# Side-chain changes in an antibody Fv against disease resistance protein At3g14460

The starting design was an antibody Fv modelled against the strands and adjoining loops of disease resistance protein At3g14460 from Solanoideae, possibly a single domain of it. All structures and binding outcomes were computational predictions, scored in silico by a model of the interface rather than measured.

Target: MEGGSGQFDPLPNLEYLDLHFVYNLKCVSHFGLYLGLRFSKLRHLHISKCASLTCLFNDGGACSVPKHLEEITISNCHQLVELFVQCSSSDQATLINSEIPRVRKLELYELPELGTLGEPQSMWEHLEELTVIDCDRLRKLPLSIQTSKNIKIIEGESKWWSQLEWDDDNFKSNLERCYKELS

Starting design: VH: QVQLVQSGAEVKKPGSSVKVSCKASGGYIYYFQFSWVRQAPGQGLEWMGWIRLFPDYPNYAQKFQGRVIITADESSNTAYMELNSLKSEDTAVYYCAKSPTRYYEYLYGGSDEDDFIWGQGTMVTVSS VL: DIVLTQTPLSLPVSLGDQASISCRSSQSLLDSDGNNQLHWYLQKPGQSPKLLIYKASNRASGVPDRFSGSGSGTDFTLKISRVEAEDLGVYFCSQKIGLRGETFGAGTKLELK

Here is the predicted structure of the unmutated complex.
């Protein structure tokens, strides 16, 4: 689709992307490649009811992870397994050498197959706000002393919170002060 | 001009149900939060619940959990509130109200008075 | 649940007086974007509430500059610098922070002495 006619981005200043009911969307990176979108200024990504979506971004194409991405909200994407995927060794070098976005807010709603947020864990160092509702397979967060220093609030159901796996009980106790139970 | 128009007044018997509609004109209903609030005669405002289409997750006040169902239909640009097992204490004016979500505020660069609108209210009277 | 306590519940005034209404929240209403999610409404008899102030201090379009809102976190104030007849009615504060629903203050009736 993106033929040899252009290397330019038709939406170079796109800051907000909302993908709603895009039934054949398997990955946002591939969608961007298909349409020639570079996401160079993308700050906010909203995705709802994309039934075929399995990941958001990978490092295997011309469309790298958007470096200015600040907020991600995903709802009712029943095949989504992980957010960011590193590929084989050559693709790993591309992602490792790219600027890593400073995601500040992450909201996850009704993602039954989501098991991991993906790599690299340093992507979450700036996370301030996390909401997790009905994501029963997400049992471990990318939270450590390094990646939790900016956390201000974590919202989720008590069942989910109790199922989380922790490396350190003292760390869990400290982070629990940011936790707001949802009924 | 953005408006919320609610369905008309109803008189109901105890034990029955009522379903009040709230049709929005203008705007993308997708980015708005729709709340249902009631006011008994001579009383203050009581929140019953809200719904957003994105993310599509209704939230109900505990007092009404199990009796209230709040829905929205994007194609008709209409929100609904159904209250079951009516009692005389449910006699009130029922309001719908919309407000922007933060997602709307990102998209449109902020909010203004047209984004915080209440419907005209629907009187529901429950009597034997 | 977040509780909003309005004071006073009744505020008798003469036209031209300054009026001040307080709203205190049991929890902080400052969100992670730096916005105070507290709003002020005026309700006249037989009417739905009308927005006056949103996010603690922003006047809605068409609201006279004699109305001002202030405060942050848990303590908020609505002031009317010179009360006019059209300002009479019941004032409500409300909050809608995060995913925890909405709360309303009990209301303050602004009425002539």

Numbering is sequential along each chain. Heavy Phe54 and Tyr103 lay centrally over target His46 and Thr73, while heavy Tyr30 and Tyr106 reached the stretch from target Tyr16 to His20. Heavy Arg102 formed salt bridges with target Glu71 and Glu107, and light Asp33 with target Arg104 and Lys105.

## Heavy p.Tyr30Trp / light p.Ser32Thr

Heavy Tyr30 in CDR-H1 touched target Asp18 and His20, hydrogen-bonding to the former. Light Ser32 in CDR-L1 hydrogen-bonded to target Lys105 and Glu129. The candidate ranked higher and became the baseline.

Both replacements kept those hydrogen bonds, and the tryptophan still covered target His20. Heavy Arg102 gained a salt bridge to target Glu129, while heavy Glu74 lost its bond to target His20. Added bulk with preserved polar contacts may have helped, though neither change was tested alone.

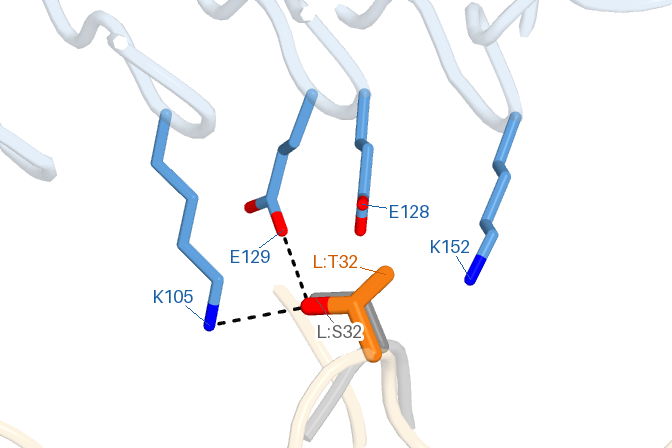
Light p.Ser32Thr near target Lys105 and Glu129, with the old side chain gray, the new one orange and target residues blue. Each close-up shows one of several predicted models, with close polar atoms joined by dashes; the text counts only contacts that most of the models share.

## Heavy p.Tyr103His / p.Tyr104Phe

In CDR-H3, heavy Tyr103 rested against target His46 and Thr73 and hydrogen-bonded to Glu107; heavy Tyr104 had no lasting contact. This pair came out ahead in the prediction and was carried forward.

The histidine retained those contacts and added a hydrogen bond to target Thr73, while the phenylalanine only grazed Asp18 and His46. Heavy Arg52 gained a bond to target Tyr109, although heavy Tyr31 lost one to target Asp18. A compact ring able to donate and accept hydrogen bonds plausibly suited this polar patch, but its contribution was not isolated.

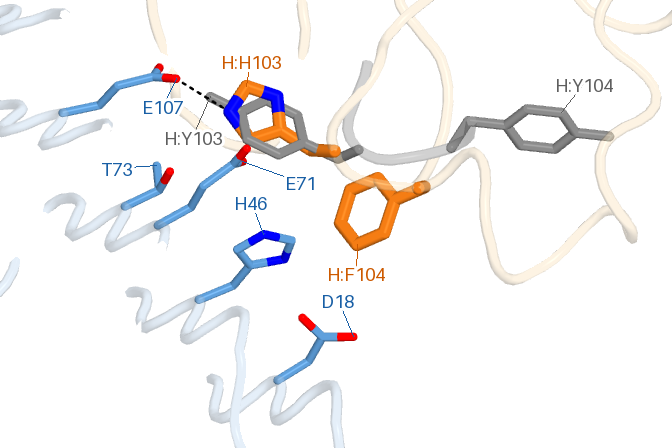
Heavy p.Tyr103His / p.Tyr104Phe beside target His46, Thr73 and Glu107.

## Heavy p.Phe54Tyr / p.Pro55Gly

In CDR-H2, heavy Phe54 covered target His46, Ser48, Thr73 and Ser75, and heavy Pro55 met target Thr73 and Tyr109. The candidate was a far poorer predicted binder, so the baseline stood.

The model could not place it reliably. A buried hydroxyl or a loop loosened by glycine might have been responsible.

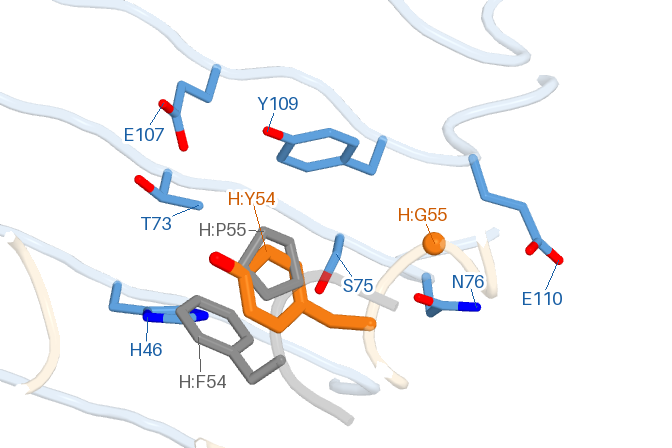
Heavy p.Phe54Tyr / p.Pro55Gly with target His46, Thr73 and Tyr109.

## Heavy p.Phe54Leu / p.Phe104Tyr

Heavy Phe54 spanned the central patch, whereas heavy Phe104 merely brushed target Asp18 and His46. The candidate ranked far lower and was dropped.

Leucine touched only target His20, and the restored tyrosine packed against and hydrogen-bonded to target His46. Since an earlier baseline had tolerated that tyrosine, losing the broad phenyl surface at heavy position 54 seemed the likelier cause.

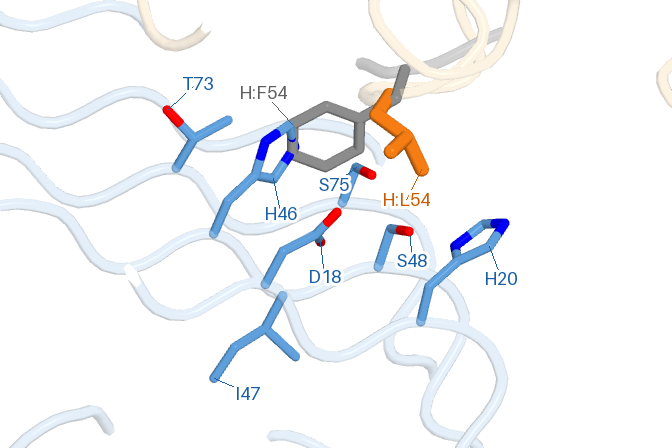
Heavy p.Phe54Leu among target His20, His46, Ser48 and Thr73.

## Heavy p.Phe54Met / p.Tyr106Ile

Here the central heavy Phe54 changed along with heavy Tyr106 of CDR-H3, which lay against target Tyr16 and hydrogen-bonded to Asp18. The result was inferior by the score and was not kept.

Methionine retained only target His46, and isoleucine contacted target His44 instead of the tyrosine's partners. Heavy Arg102 and His103 both lost their links to target Glu107. The aliphatic replacements apparently preserved neither the rings' packing nor the nearby polar network.

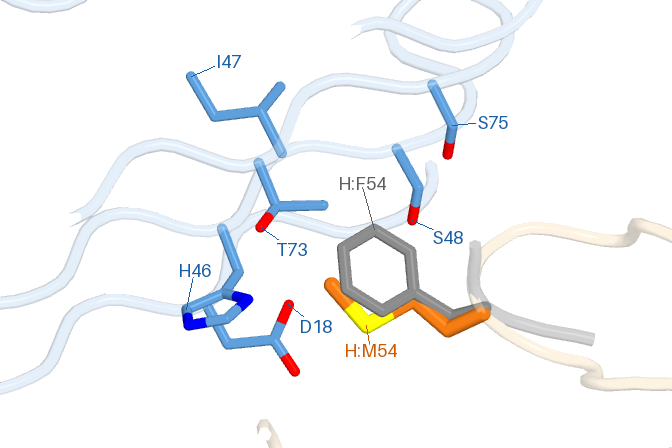
Heavy p.Phe54Met near target His46, Ser48 and Thr73.

## Heavy p.Tyr106Glu / light p.Leu99Tyr

Heavy Tyr106 engaged target Tyr16 and Asp18, and light Leu99 in CDR-L3 touched target Leu182. The candidate came out far behind the baseline in the prediction.

Glutamate kept contact with target Tyr16 and paired with Arg43, but sat near Glu15 and lacked the Asp18 bond. The new light-chain tyrosine hydrogen-bonded to target Tyr109 and left Leu182. Charge repulsion and lost hydrophobic packing may have outweighed the new polar contacts.

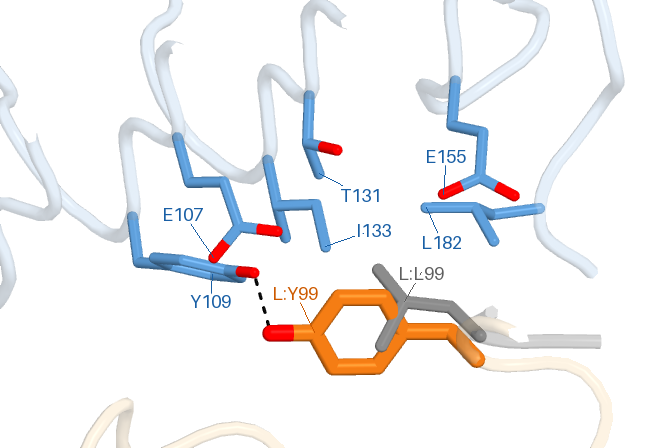
Light p.Leu99Tyr with target Tyr109 and Leu182.

## Heavy p.Tyr57Leu / p.Tyr106Phe

Heavy Tyr57 in CDR-H2 leaned on target Tyr109 and Ile133, while heavy Tyr106 met target Tyr16 and Asp18. This candidate was far inferior by the score, leaving the baseline unchanged.

Both replacements kept their packing partners, but phenylalanine, lacking a hydroxyl, lost the bond to target Asp18. That loss or leucine's smaller surface could have mattered, despite polar contacts gained elsewhere.

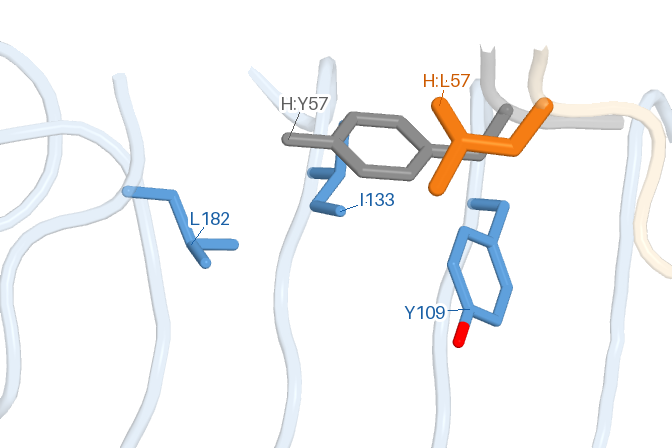
Heavy p.Tyr57Leu beside target Tyr109 and Ile133.

## Heavy p.Arg102Gly / light p.Arg100Tyr

Heavy Arg102 in CDR-H3 bridged target Glu71 and Glu107 while lying against Lys105. Light Arg100 in CDR-L3 sat near the similarly charged target Lys180. The pair ranked far lower and was discarded.

Glycine made no stable contact, and tyrosine packed against target Lys180. Relieving like-charge contacts probably could not repay the missing salt bridges.

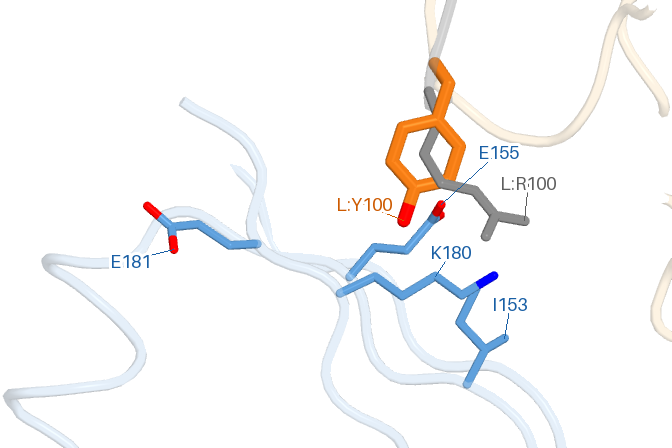
Light p.Arg100Tyr near target Glu155 and Lys180.

## Heavy p.Phe54Leu / light p.Leu99Arg

Heavy Phe54 covered the patch around target His46, and light Leu99 contacted target Leu182. A far poorer predicted binder resulted, and the baseline held.

No dependable binding arrangement emerged. Removing the central ring while putting a charge at a hydrophobic contact may have disturbed both sites.

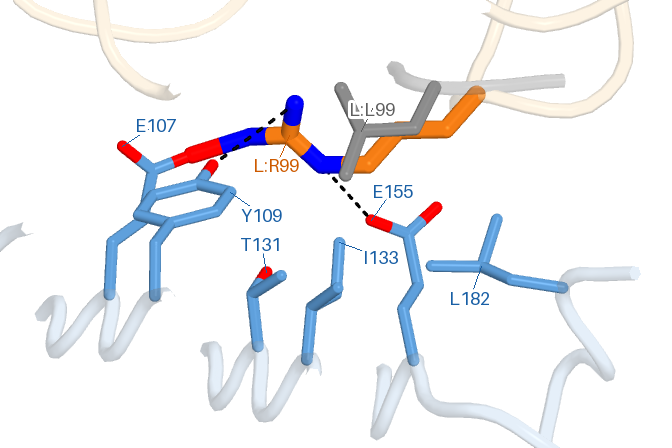
Light p.Leu99Arg with target Tyr109, Glu155 and Leu182.

## Heavy p.His103Lys / p.Tyr106Leu

Heavy His103 touched target His46 and hydrogen-bonded to Thr73 and Glu107; heavy Tyr106 engaged target Tyr16 and Asp18. The prediction put this candidate far behind the baseline.

Its placement was too uncertain to assign contacts. Flexible lysine and nonpolar leucine perhaps could not reproduce the rings' directed hydrogen bonds.

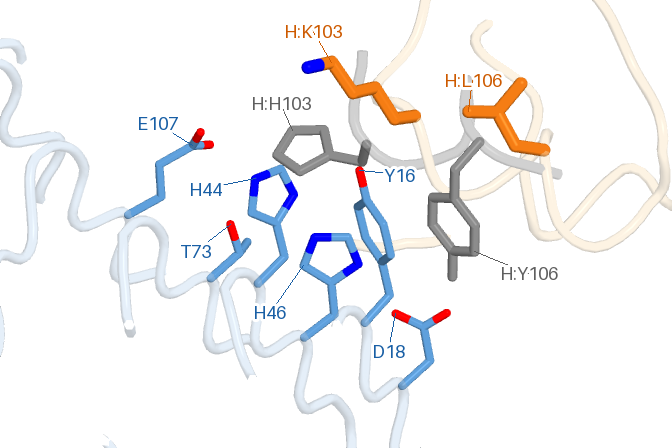
Heavy p.His103Lys / p.Tyr106Leu superimposed on the baseline pose, with target Tyr16, Asp18, His46 and Glu107.

## Heavy p.Tyr57Arg / light p.Asp33Ser

Heavy Tyr57 rested on target Tyr109 and Ile133. Light Asp33 in CDR-L1 paired with target Arg104 and Lys105, although close to Glu71. The candidate ranked far lower and was set aside.

The model found no trustworthy orientation. Losing an acid opposite the target's basic residues was a plausible cause, as was replacing aromatic packing with a charge.

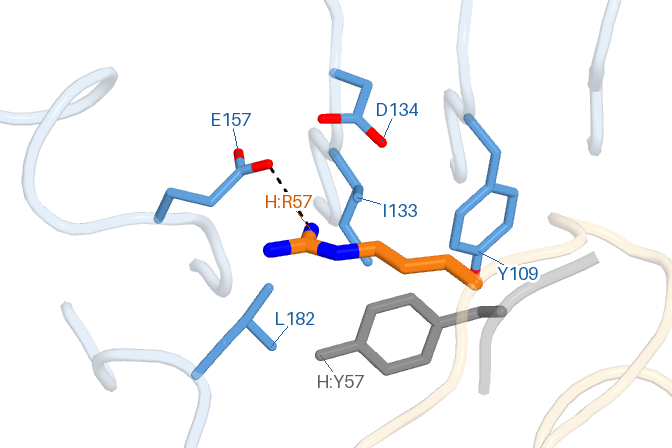
Heavy p.Tyr57Arg near target Tyr109 and Ile133.

## Heavy p.Gln33Thr / p.Glu113Asn

Neither heavy Gln33 in CDR-H1 nor heavy Glu113 in CDR-H3 touched the target consistently. The candidate was superior by the score and became the baseline.

The replacements made no steady contact either, and heavy Trp30 lost its packing against target Ser48. The contacts did not explain the gain; an indirect effect on loop shape or charge was possible.

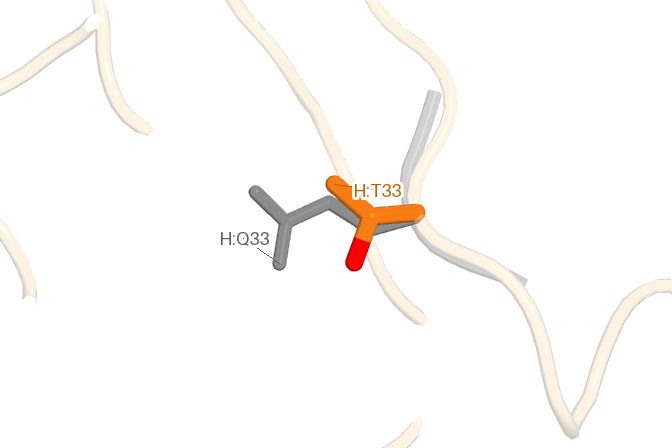
Heavy p.Gln33Thr, with no target residue near enough to draw.

## Heavy p.Phe54Gln / p.Arg102Phe

Heavy Phe54 now reached target His20 as well as its earlier partners, and heavy Arg102 still bridged target Glu71 and Glu107. Against the new baseline, this was a far poorer predicted binder.

It could not be positioned with confidence. A polar amide at the packing site and an uncharged ring at the acidic site probably suited neither.

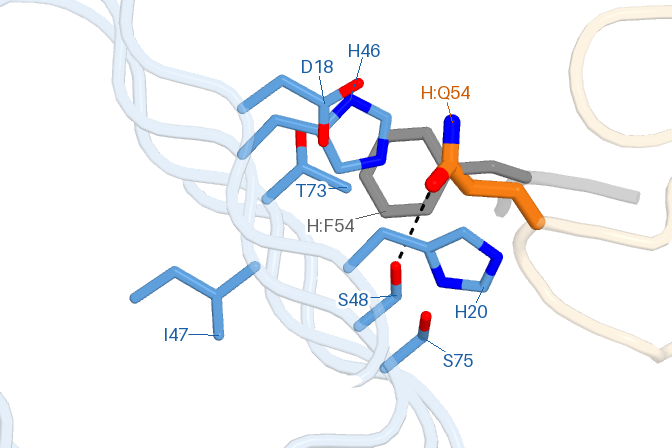
Heavy p.Phe54Gln among target His20, His46, Ser48 and Thr73.

## Heavy p.Asp56Thr / p.Tyr106Arg

Heavy Asp56 in CDR-H2 skimmed target Ser75 and Asn76, while heavy Tyr106 held target Tyr16 and Asp18. The candidate ranked far lower and was not retained.

Threonine grazed target Lys49, and arginine traded the tyrosine's contacts for a hydrogen bond to target His44. Heavy Arg102 switched from target Glu71 and Glu107 to Glu129, suggesting that the disruption had spread beyond the changed sites.

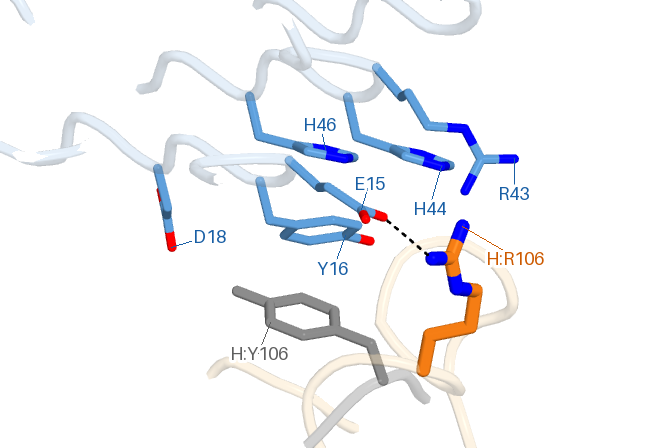
Heavy p.Tyr106Arg beside target Tyr16, Asp18 and His44.

## The combined changes and what the predictions favored

The best design carried heavy p.Tyr30Trp / p.Gln33Thr / p.Tyr103His / p.Tyr104Phe / p.Glu113Asn and light p.Ser32Thr. It ranked far higher than the start, with a confidently predicted interface.

Final design: VH: QVQLVQSGAEVKKPGSSVKVSCKASGGYIWYFTFSWVRQAPGQGLEWMGWIRLFPDYPNYAQKFQGRVIITADESSNTAYMELNSLKSEDTAVYYCAKSPTRHFEYLYGGSDNDDFIWGQGTMVTVSS VL: DIVLTQTPLSLPVSLGDQASISCRSSQSLLDTDGNNQLHWYLQKPGQSPKLLIYKASNRASGVPDRFSGSGSGTDFTLKISRVEAEDLGVYFCSQKIGLRGETFGAGTKLELK

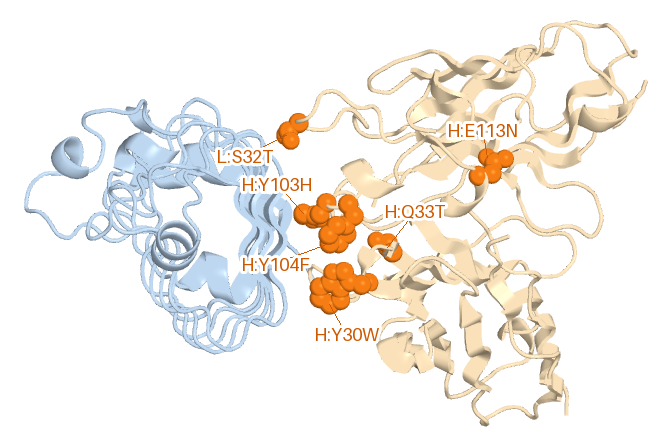
The final complex, with the target pale blue, the binder pale orange and side chains differing from the start as orange spheres.

Because changes came in pairs, preferences at single positions remained inferences. The predictions favored rings across the target's strands: heavy Phe54 over target His46 and Thr73, heavy Tyr57 on target Tyr109 and Ile133, and heavy Trp30 on target His20 and the adjoining Phe21. Rings that also hydrogen-bonded suited heavy position 103, where histidine met target Thr73 and Glu107, and heavy position 106, where tyrosine reached target Asp18.

They also favored complementary charges, with heavy Arg102 facing target Glu71 and Glu107 and light Asp33 facing target Arg104 and Lys105. A small hydroxyl side chain at light position 32 and nonpolar packing from heavy Pro55 and light Leu99 completed the interface. Gains came from changes that largely preserved contacts or lay outside them. The changes to avoid were those removing the salt bridges or replacing heavy Phe54 or Tyr106: every such candidate ranked lower, even with a closely related side chain.